Target: DUF2087 domain-containing protein from Pseudomonadota

Target sequence: MICRESRERLALALRRYTVGRISNDELEDVEIDWRDRGAVAVKRMAWRLYSDMKRHYATDRHAIRGELRRTIAQWIVFLHSDDEYTWPEYSFNQTEDRLLDLVTLGWLNRRRERRWQEFTAAGEYWAWPFARGADLQAHAQKPRYFAGVSRS

Starting minibinder sequence: MRREALEKVERLVNEYDSGSRSAEEVLRELKALRARAVDSILEEDDASEAIALLRILSYLINKIEKQQ

The predicted pose of the binder on its target:
């Protein structure tokens, strides 16, 4: 399910956080409809960028630059689309996962490895949160201007 | 602004296809345009043109890199 309002609110907050206009707490407080898996996935990934930091603004020494800005812009492009999020569920919390592996004598690690393999098989990583590179790219205009490039 | 950027992208693709510029030179220019598009998406109130440009640049950079 796609909630246009949730995606627009999150996209605006993400832009404002990234350029230092709002704090990480304000971004975390954005309300989204949990039934929009795409909005949830992007918000959760954004949490992982700053979840171990105290309240701050993305300015000065916390400024977001370089490849991370490009990565966040790609998420914003997705939020402005009506694409469904088709990636399977996967947890990226490494600290908690390491503790659980110790307690379960490796059972959780085998389960996590299987889920990771399922996740990696679901789509093209470089295009995330889009499922495929073709979904990320805009083909609205004149593909023949790119004919030589389209021969991969 | 979008028109000018698209014209530059078209020239870079033609130069790549003809062989008059190396893949490295073309990728460097395309990545510079991508960085400008990213900044426009993050900083401008209306990002629709920059979003379209970023999608085109992401496609082209990926395709050229795969050919290398």
């Amino acid at each position: 399910m796609i909630c246009r309002e949730s995606r627009e609110r999150l996209a605006l907050a993400l832009r404002r956080y990234t350029v230092g206009r709002i704090s990480n707490d304000e971004l975390e407080d954005v309300e989204i409809d949990w039934r929009d898996r795409g909005a949830v996935a992007v918000k959760r990934m954004a949490w992982r960028l700053y979840s171990d930091m105290k309240r701050h603004y993305a300015t000065d020494r916390h400024a977001i630059r370089g490849e991370l800005r490009r990565t966040i812009a790609q998420w914003i492009v997705f939020l402005h689309s009506d694409d469904e999020y088709t990636w399977p569920e996967y947890s990226f919390n490494q600290t908690e996962d390491r503790l659980l592996d110790l307690v379960t004598l490796g059972w959780l690690n085998r389960r996590r490895e299987r889920r990771w393999q399922e996740f990696t098989a679901a789509g093209e990583y470089w295009a995330w949160p889009f499922a495929r590179g073709a979904d990320l790219q805009a083909h609205a205009q004149k593909p023949r201007y790119f004919a030589g490039v389209s021969r991969s | 602004m979008r028109r000018e950027a698209l014209e530059k992208v078209e020239r870079l693709v033609n130069e790549y296809d003809s062989g008059s510029r190396s893949a490295e030179e073309v990728l460097r220019e395309l990545k510079a345009l991508r960085a400008r598009a990213v900044d426009s998406i993050l900083e401008e109130d209306d990002a629709s043109e920059a979003i379209a440009l970023l999608r085109i640049l992401s496609y082209l950079i990926n395709k050229i890199e795969k050919q290398q």

All structures and binding effects described here are computed predictions, not laboratory measurements.

## Design 1: E10I

What does E10I, in the binder's first helix, do to binding?

Result: The design is predicted to bind far more weakly than its parent, the best design so far, here the starting sequence. Binder E10 rests against target Y145, whereas the variant has no reliable placement on the target. A branched, nonpolar side chain may be a poor substitute for flexible glutamate here.

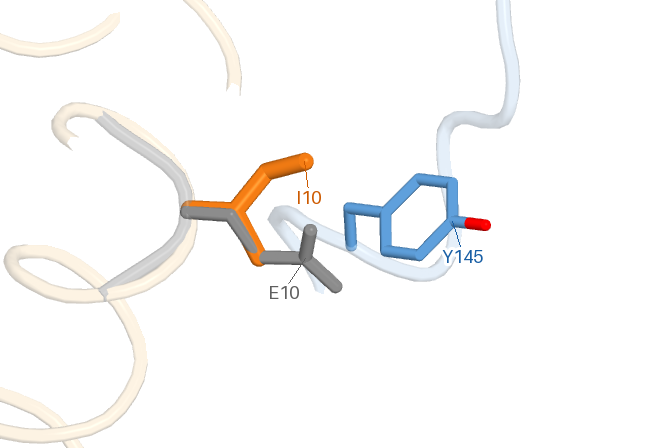
E10I overlaid on the parent's pose near target Y145, with the old side chain gray, the new one orange and target residues blue. In every panel, a dashed line is a polar contact in that particular model; some don't hold up in repeat predictions, and the text doesn't count them.

## Design 2: R55Q

How does R55Q, in the binder's third helix, fare?

Result: It is computed to be unfavorable. Binder R55 lies against target V77, L136 and A138 and hydrogen bonds to the backbone of D135 and L136. Glutamine is shorter and uncharged and may not reach those partners, although its binding geometry is uncertain.

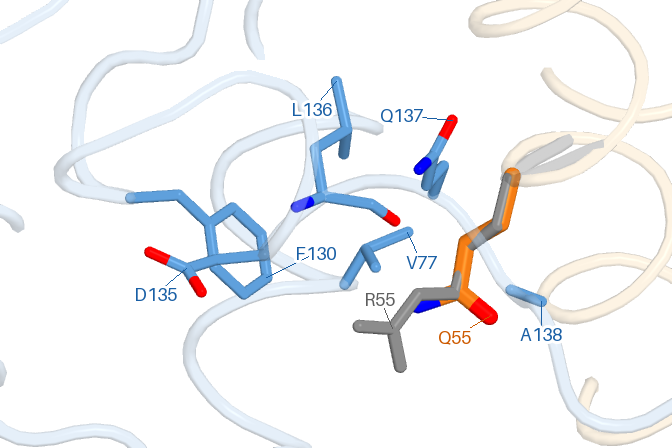
R55Q on the parent's pose, with target V77, D135, L136 and A138.

## Design 3: E10Y/L42E

What happens when E10Y/L42E alters the binder's first and second helices together?

Result: The pair greatly underperforms in silico. In the parent, binder E10 touches target Y145, and binder L42 sits against target T18 and R69. The variant cannot be placed with confidence, and the effects of its substitutions cannot be separated.

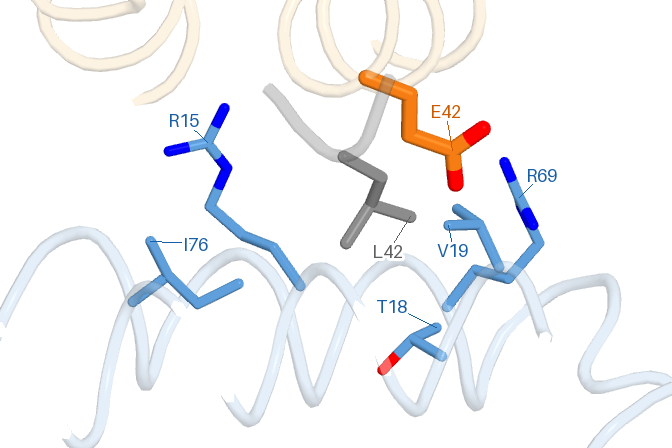
L42E superimposed on the parent's pose beside target T18 and R69.

## Design 4: R55L

What is the effect of a nonpolar side chain, R55L, in the third helix?

Result: This is a poorer predicted binder. Leucine could in principle meet target V77 and L136, but its side chain cannot donate arginine's hydrogen bonds. That loss is a plausible cause, though no dependable pose confirms it.

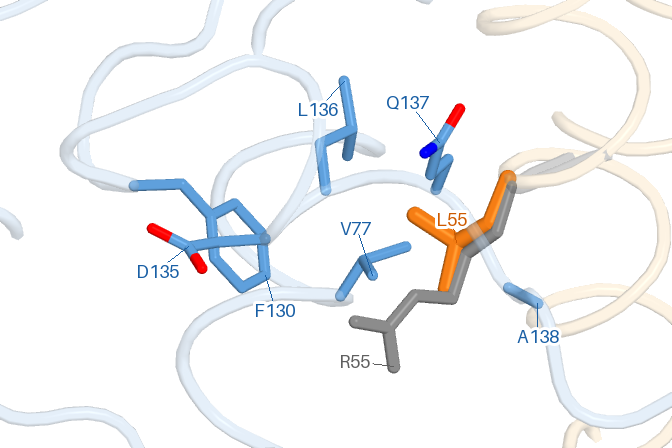
R55L on the parent's pose among target V77, D135 and L136.

## Design 5: L42N

How does L42N, in the second helix, compare with the parent?

Result: It is predicted to be strongly deleterious. The bound arrangement becomes uncertain, perhaps because a polar amide cannot replace leucine's nonpolar contact with target T18 and R69.

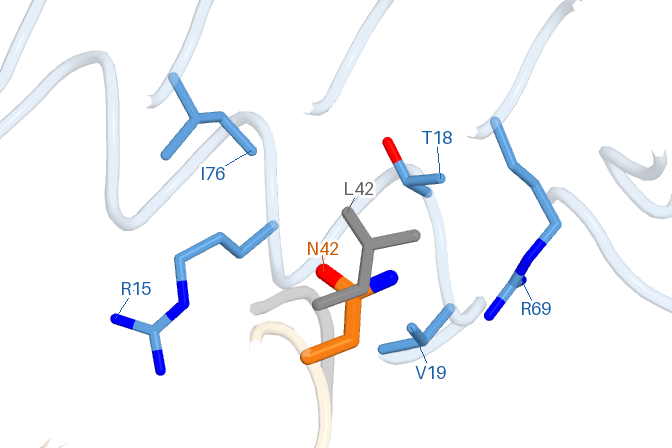
L42N overlaid on the parent's pose near target T18 and R69.

## Design 6: R55M

What does R55M, which keeps a long, flexible side chain, do?

Result: Predicted binding is weaker. No clear pose emerges, but methionine lacks arginine's charge and its hydrogen bond donors for target D135 and L136, suggesting that length alone is insufficient.

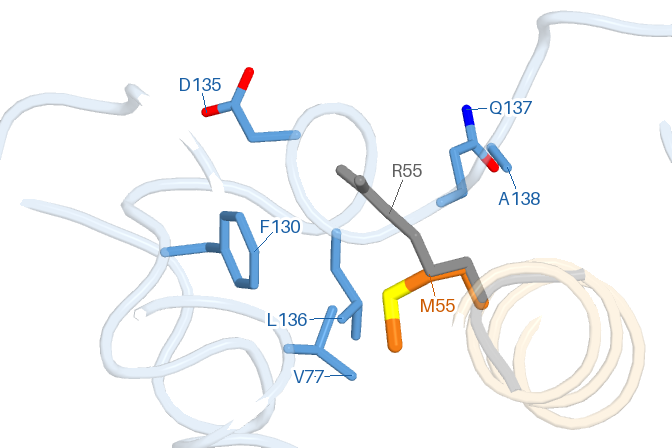
R55M on the parent's pose, with target V77, D135 and L136.

## Design 7: L42S

How does the binder respond to the smaller side chain of L42S?

Result: It becomes a much poorer predicted binder. Small, polar serine probably leaves bare the surface that leucine covers on target T18 and R69, though the variant's placement is unresolved.

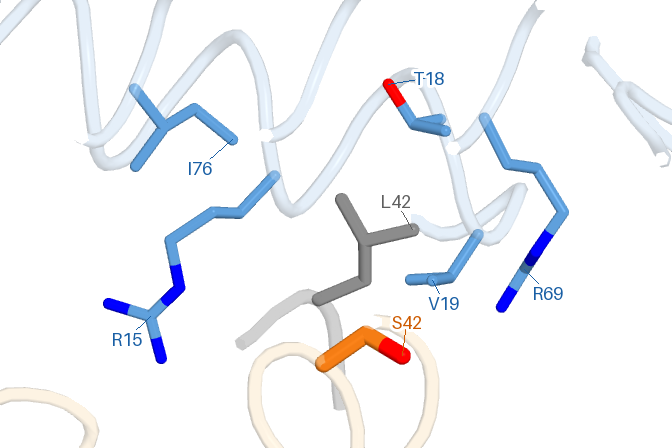
L42S superimposed on the parent's pose by target T18 and R69.

## Design 8: D45N

What follows from D45N, in the loop between the binder's second and third helices?

Result: The design underperforms in silico. Binder D45 hydrogen bonds through its backbone to target R15, while the variant has no trustworthy pose. Asparagine has the same backbone, so the cost may lie in removing negative charge near that arginine or in altering the loop's shape.

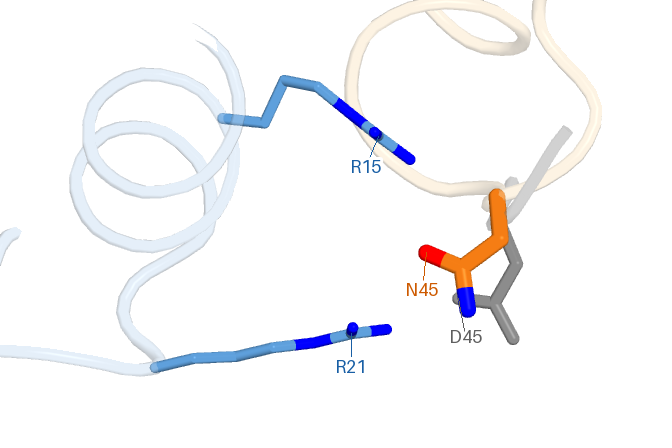
D45N on the parent's pose near target R15 and R21.

## Design 9: R2Y

What does R2Y, at the beginning of the first helix, do?

Result: The design is predicted to bind more tightly and becomes the parent. Neither arginine nor tyrosine at this binder position touches the target consistently, so the contacts do not explain the gain.

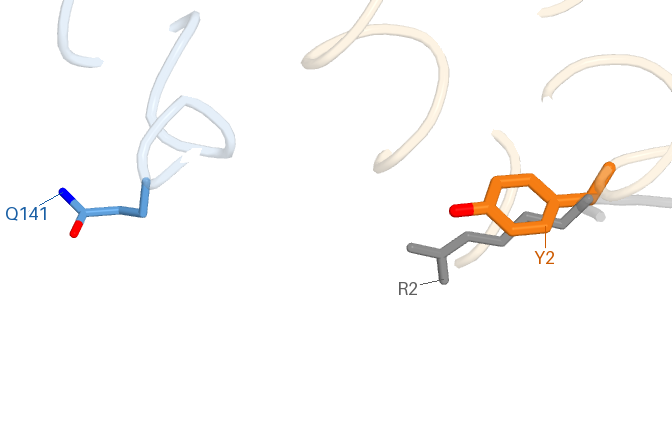
R2Y shown with target Q141.

## Design 10: L42R

With R2Y carried forward, how does L42R fare in the second helix?

Result: It is computed to be highly unfavorable. The substitution puts a positive charge where leucine meets target T18 and R69. Repulsion from R69 could add to the loss of nonpolar contact, but the modelled complex is too uncertain to tell.

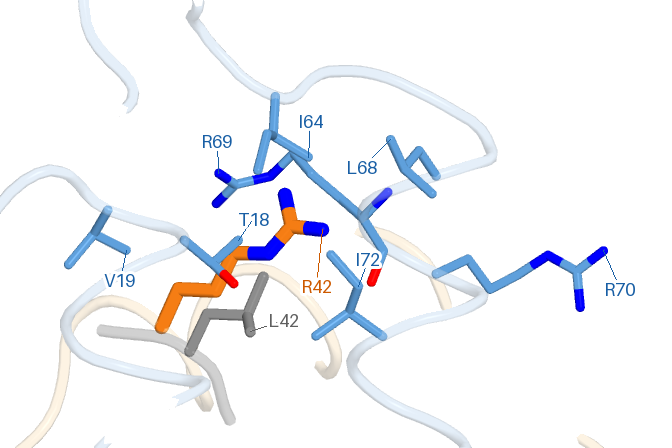
L42R overlaid on the parent's pose among target T18, R69 and R70.

## Design 11: L42V

What about L42V, which keeps this position nonpolar?

Result: Binding is predicted to be far weaker. Valine yields no reliable pose and may be too short to span target T18 and R69. Together with the other replacements, this suggests that leucine's shape matters as well as its hydrophobicity.

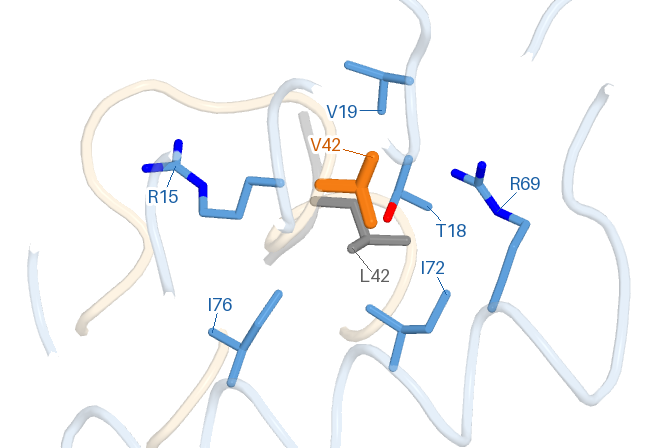
L42V on the parent's pose, with target T18, R69 and I76.

## Design 12: E44W

How does E44W, in the loop after the second helix, affect the design?

Result: It underperforms by a wide margin in silico. The backbone of binder E44 hydrogen bonds to target R15, and the variant's placement is unclear. Tryptophan's bulk may disturb the loop, and it also removes a negative charge near that arginine.

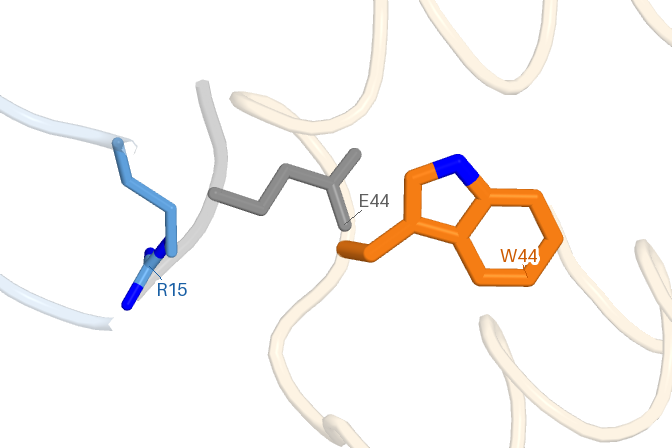
E44W superimposed on the parent's pose beside target R15.

## Design 13: R55K

What happens with R55K, which preserves the positive charge?

Result: The substitution is predicted to be strongly deleterious. In the parent, binder R55 touches target V77 and hydrogen bonds to the backbone of D135 and L136, while lysine gives no convincing pose. Charge alone seems unable to replace arginine's flat guanidinium group, which can bridge neighboring backbone carbonyls.

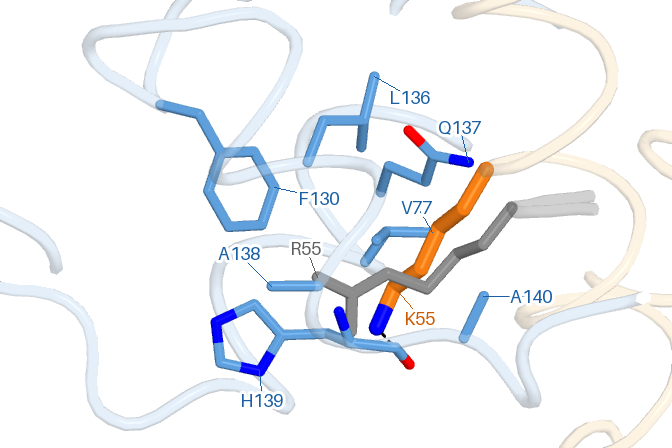
R55K shown with target V77, F130 and L136.

## Design 14: L60T

What is the effect of L60T, a smaller, more polar residue in the third helix?

Result: It is computed to be favorable, making R2Y/L60T the parent. Binder L60 lies against target F146 and V149, whereas T60 makes no lasting contact in this design. The binder shifts, bringing its Y2 against target P143, its R55 against F130 and its Y59 against G133. The gain may therefore come from repositioning the binder.

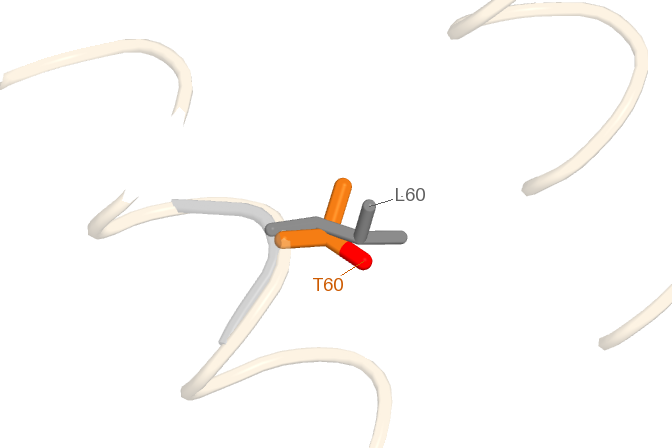
L60T with the old binder laid onto the new pose and no target residue near enough to draw.

## Design 15: E43W

How does E43W, at the end of the second helix, fare?

Result: The design is a far poorer predicted binder. Binder E43 forms a salt bridge with target R69, which tryptophan cannot make. Losing it is a likely cause, although the variant's bound geometry is unresolved.

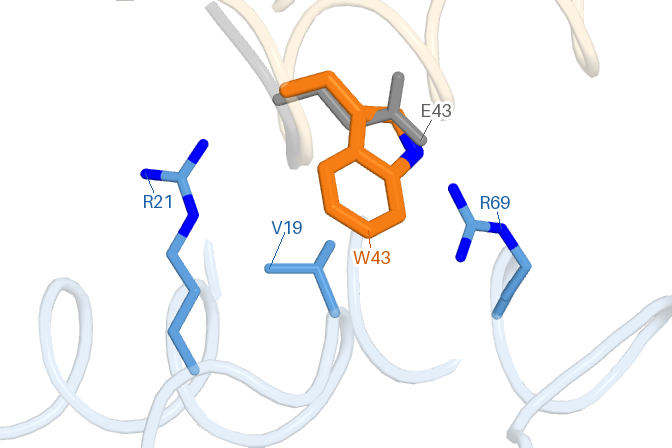
E43W on the parent's pose near target V19, R21 and R69.

## Design 16: I51W

What does the larger side chain of I51W do in the third helix?

Result: Predicted binding weakens sharply. Binder I51 fits against target V77, H80 and F146. The variant cannot be positioned reliably, possibly because this space is too tight for an indole ring.

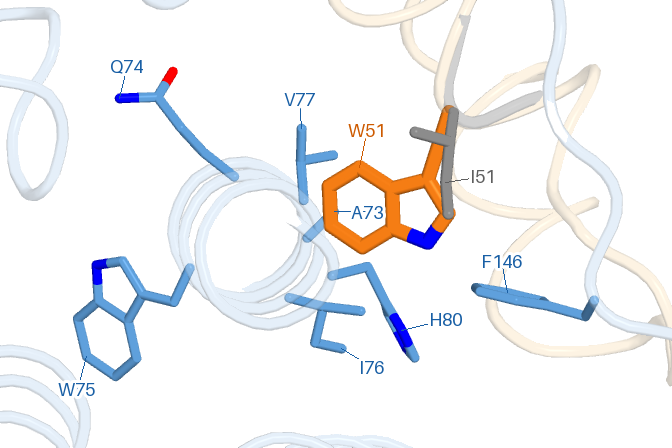
I51W overlaid on the parent's pose among target V77, H80 and F146.

## Design 17: R55G

What follows when R55G removes a side chain altogether?

Result: The substitution is predicted to be deleterious. Binder R55 contacts target V77, F130, L136 and H139 and hydrogen bonds to the backbone of D135 and L136. Glycine only grazes target L136, Q137 and A140. Binder A52 gains contact with target A140, apparently too little to compensate, and binder Y2 loses target P143.

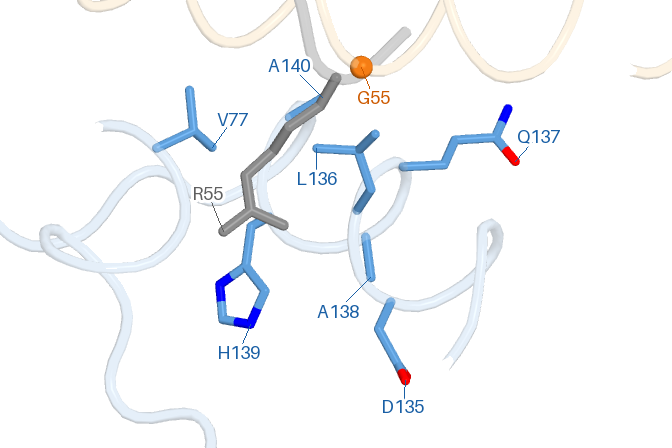
R55G shown with target V77, L136, Q137 and A140.

## Design 18: V9I/L54F

How does V9I/L54F, enlarging side chains in the first and third helices, compare with the parent?

Result: It outperforms the parent in silico, and both substitutions are carried forward. Binder V9 has no consistent contact, but I9 reaches target Y145. Binder L54 touches target A73, whereas F54 spreads across R70, Q74 and V77. Broader nonpolar contact may outweigh the loss of contact between binder Y2 and target P143, though neither substitution can be credited alone.

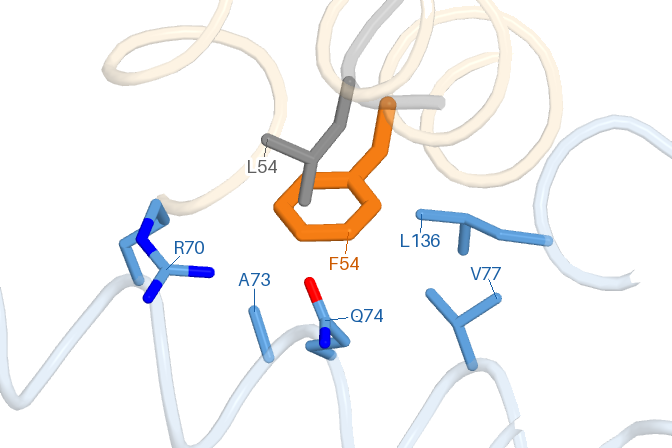
L54F shown with target R70, A73, Q74 and V77.

## Design 19: R55H/I56Y

What do the neighboring third-helix substitutions R55H/I56Y do?

Result: Together they are computed to be highly unfavorable. Binder H55 keeps contact with target V77, F130 and L136 and adds H139 and A140, but lacks arginine's hydrogen bonds to the backbone of D135, L136 and A138. Binder Y56 only brushes target A140, against which I56 rests. Elsewhere, binder Y59 gains a hydrogen bond to target Q137, and binder I41 loses target A73. The missing backbone bonds fit the other results at position 55, but I56Y may also contribute.

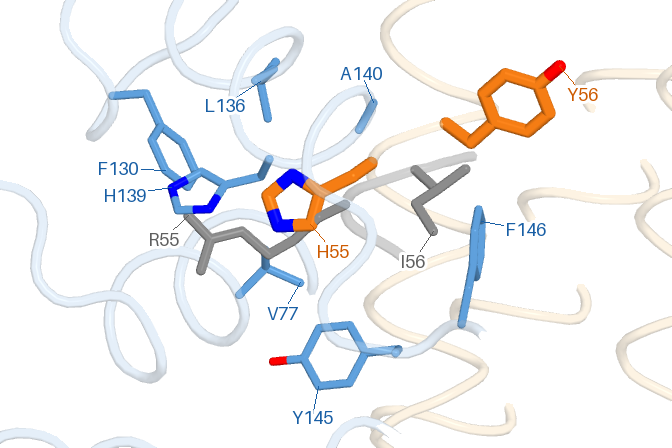
R55H/I56Y shown with target V77, F130, L136, H139 and A140.

## What the target wants from a binder

The best design, R2Y/V9I/L54F/L60T, is a far better predicted binder than the starting sequence, and its interface is modelled with confidence.

Its sequence: MYREALEKIERLVNEYDSGSRSAEEVLRELKALRARAVDSILEEDDASEAIALFRILSYTINKIEKQQ

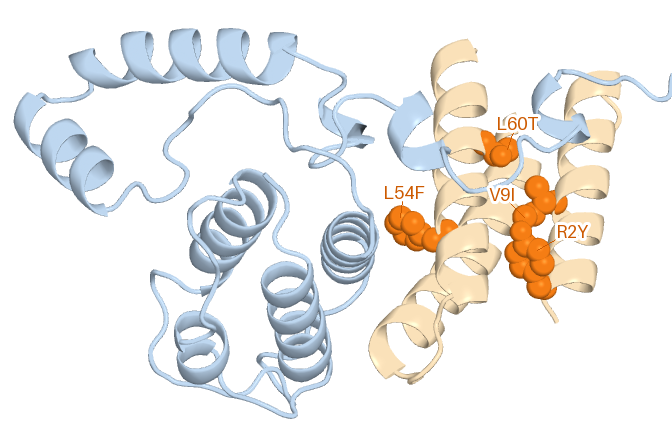
The whole final complex, with the target pale blue, the binder pale orange and side chains that differ from the start as orange spheres.

The predictions favor arginine at binder position 55, where it both lies against target V77, F130 and L136 and hydrogen bonds to the nearby backbone. They also favor leucine at 42 against target T18 and R69, isoleucine at 51 against V77 and H80, and acidic residues at 43 to 45, near target R69 and R15.

Larger nonpolar side chains are favored as a pair at binder positions 9 and 54, with isoleucine on target Y145 and phenylalanine along R70, Q74 and V77. Binder position 60 prefers threonine to leucine, and in the final model T60 touches target F146. Tyrosine is favored at binder position 2 without a clear structural reason.

The predictions argue against replacing binder R55 or L42, even with similar residues, against neutralizing D45, against isoleucine in place of E10, and against tryptophan at 43, 44 or 51.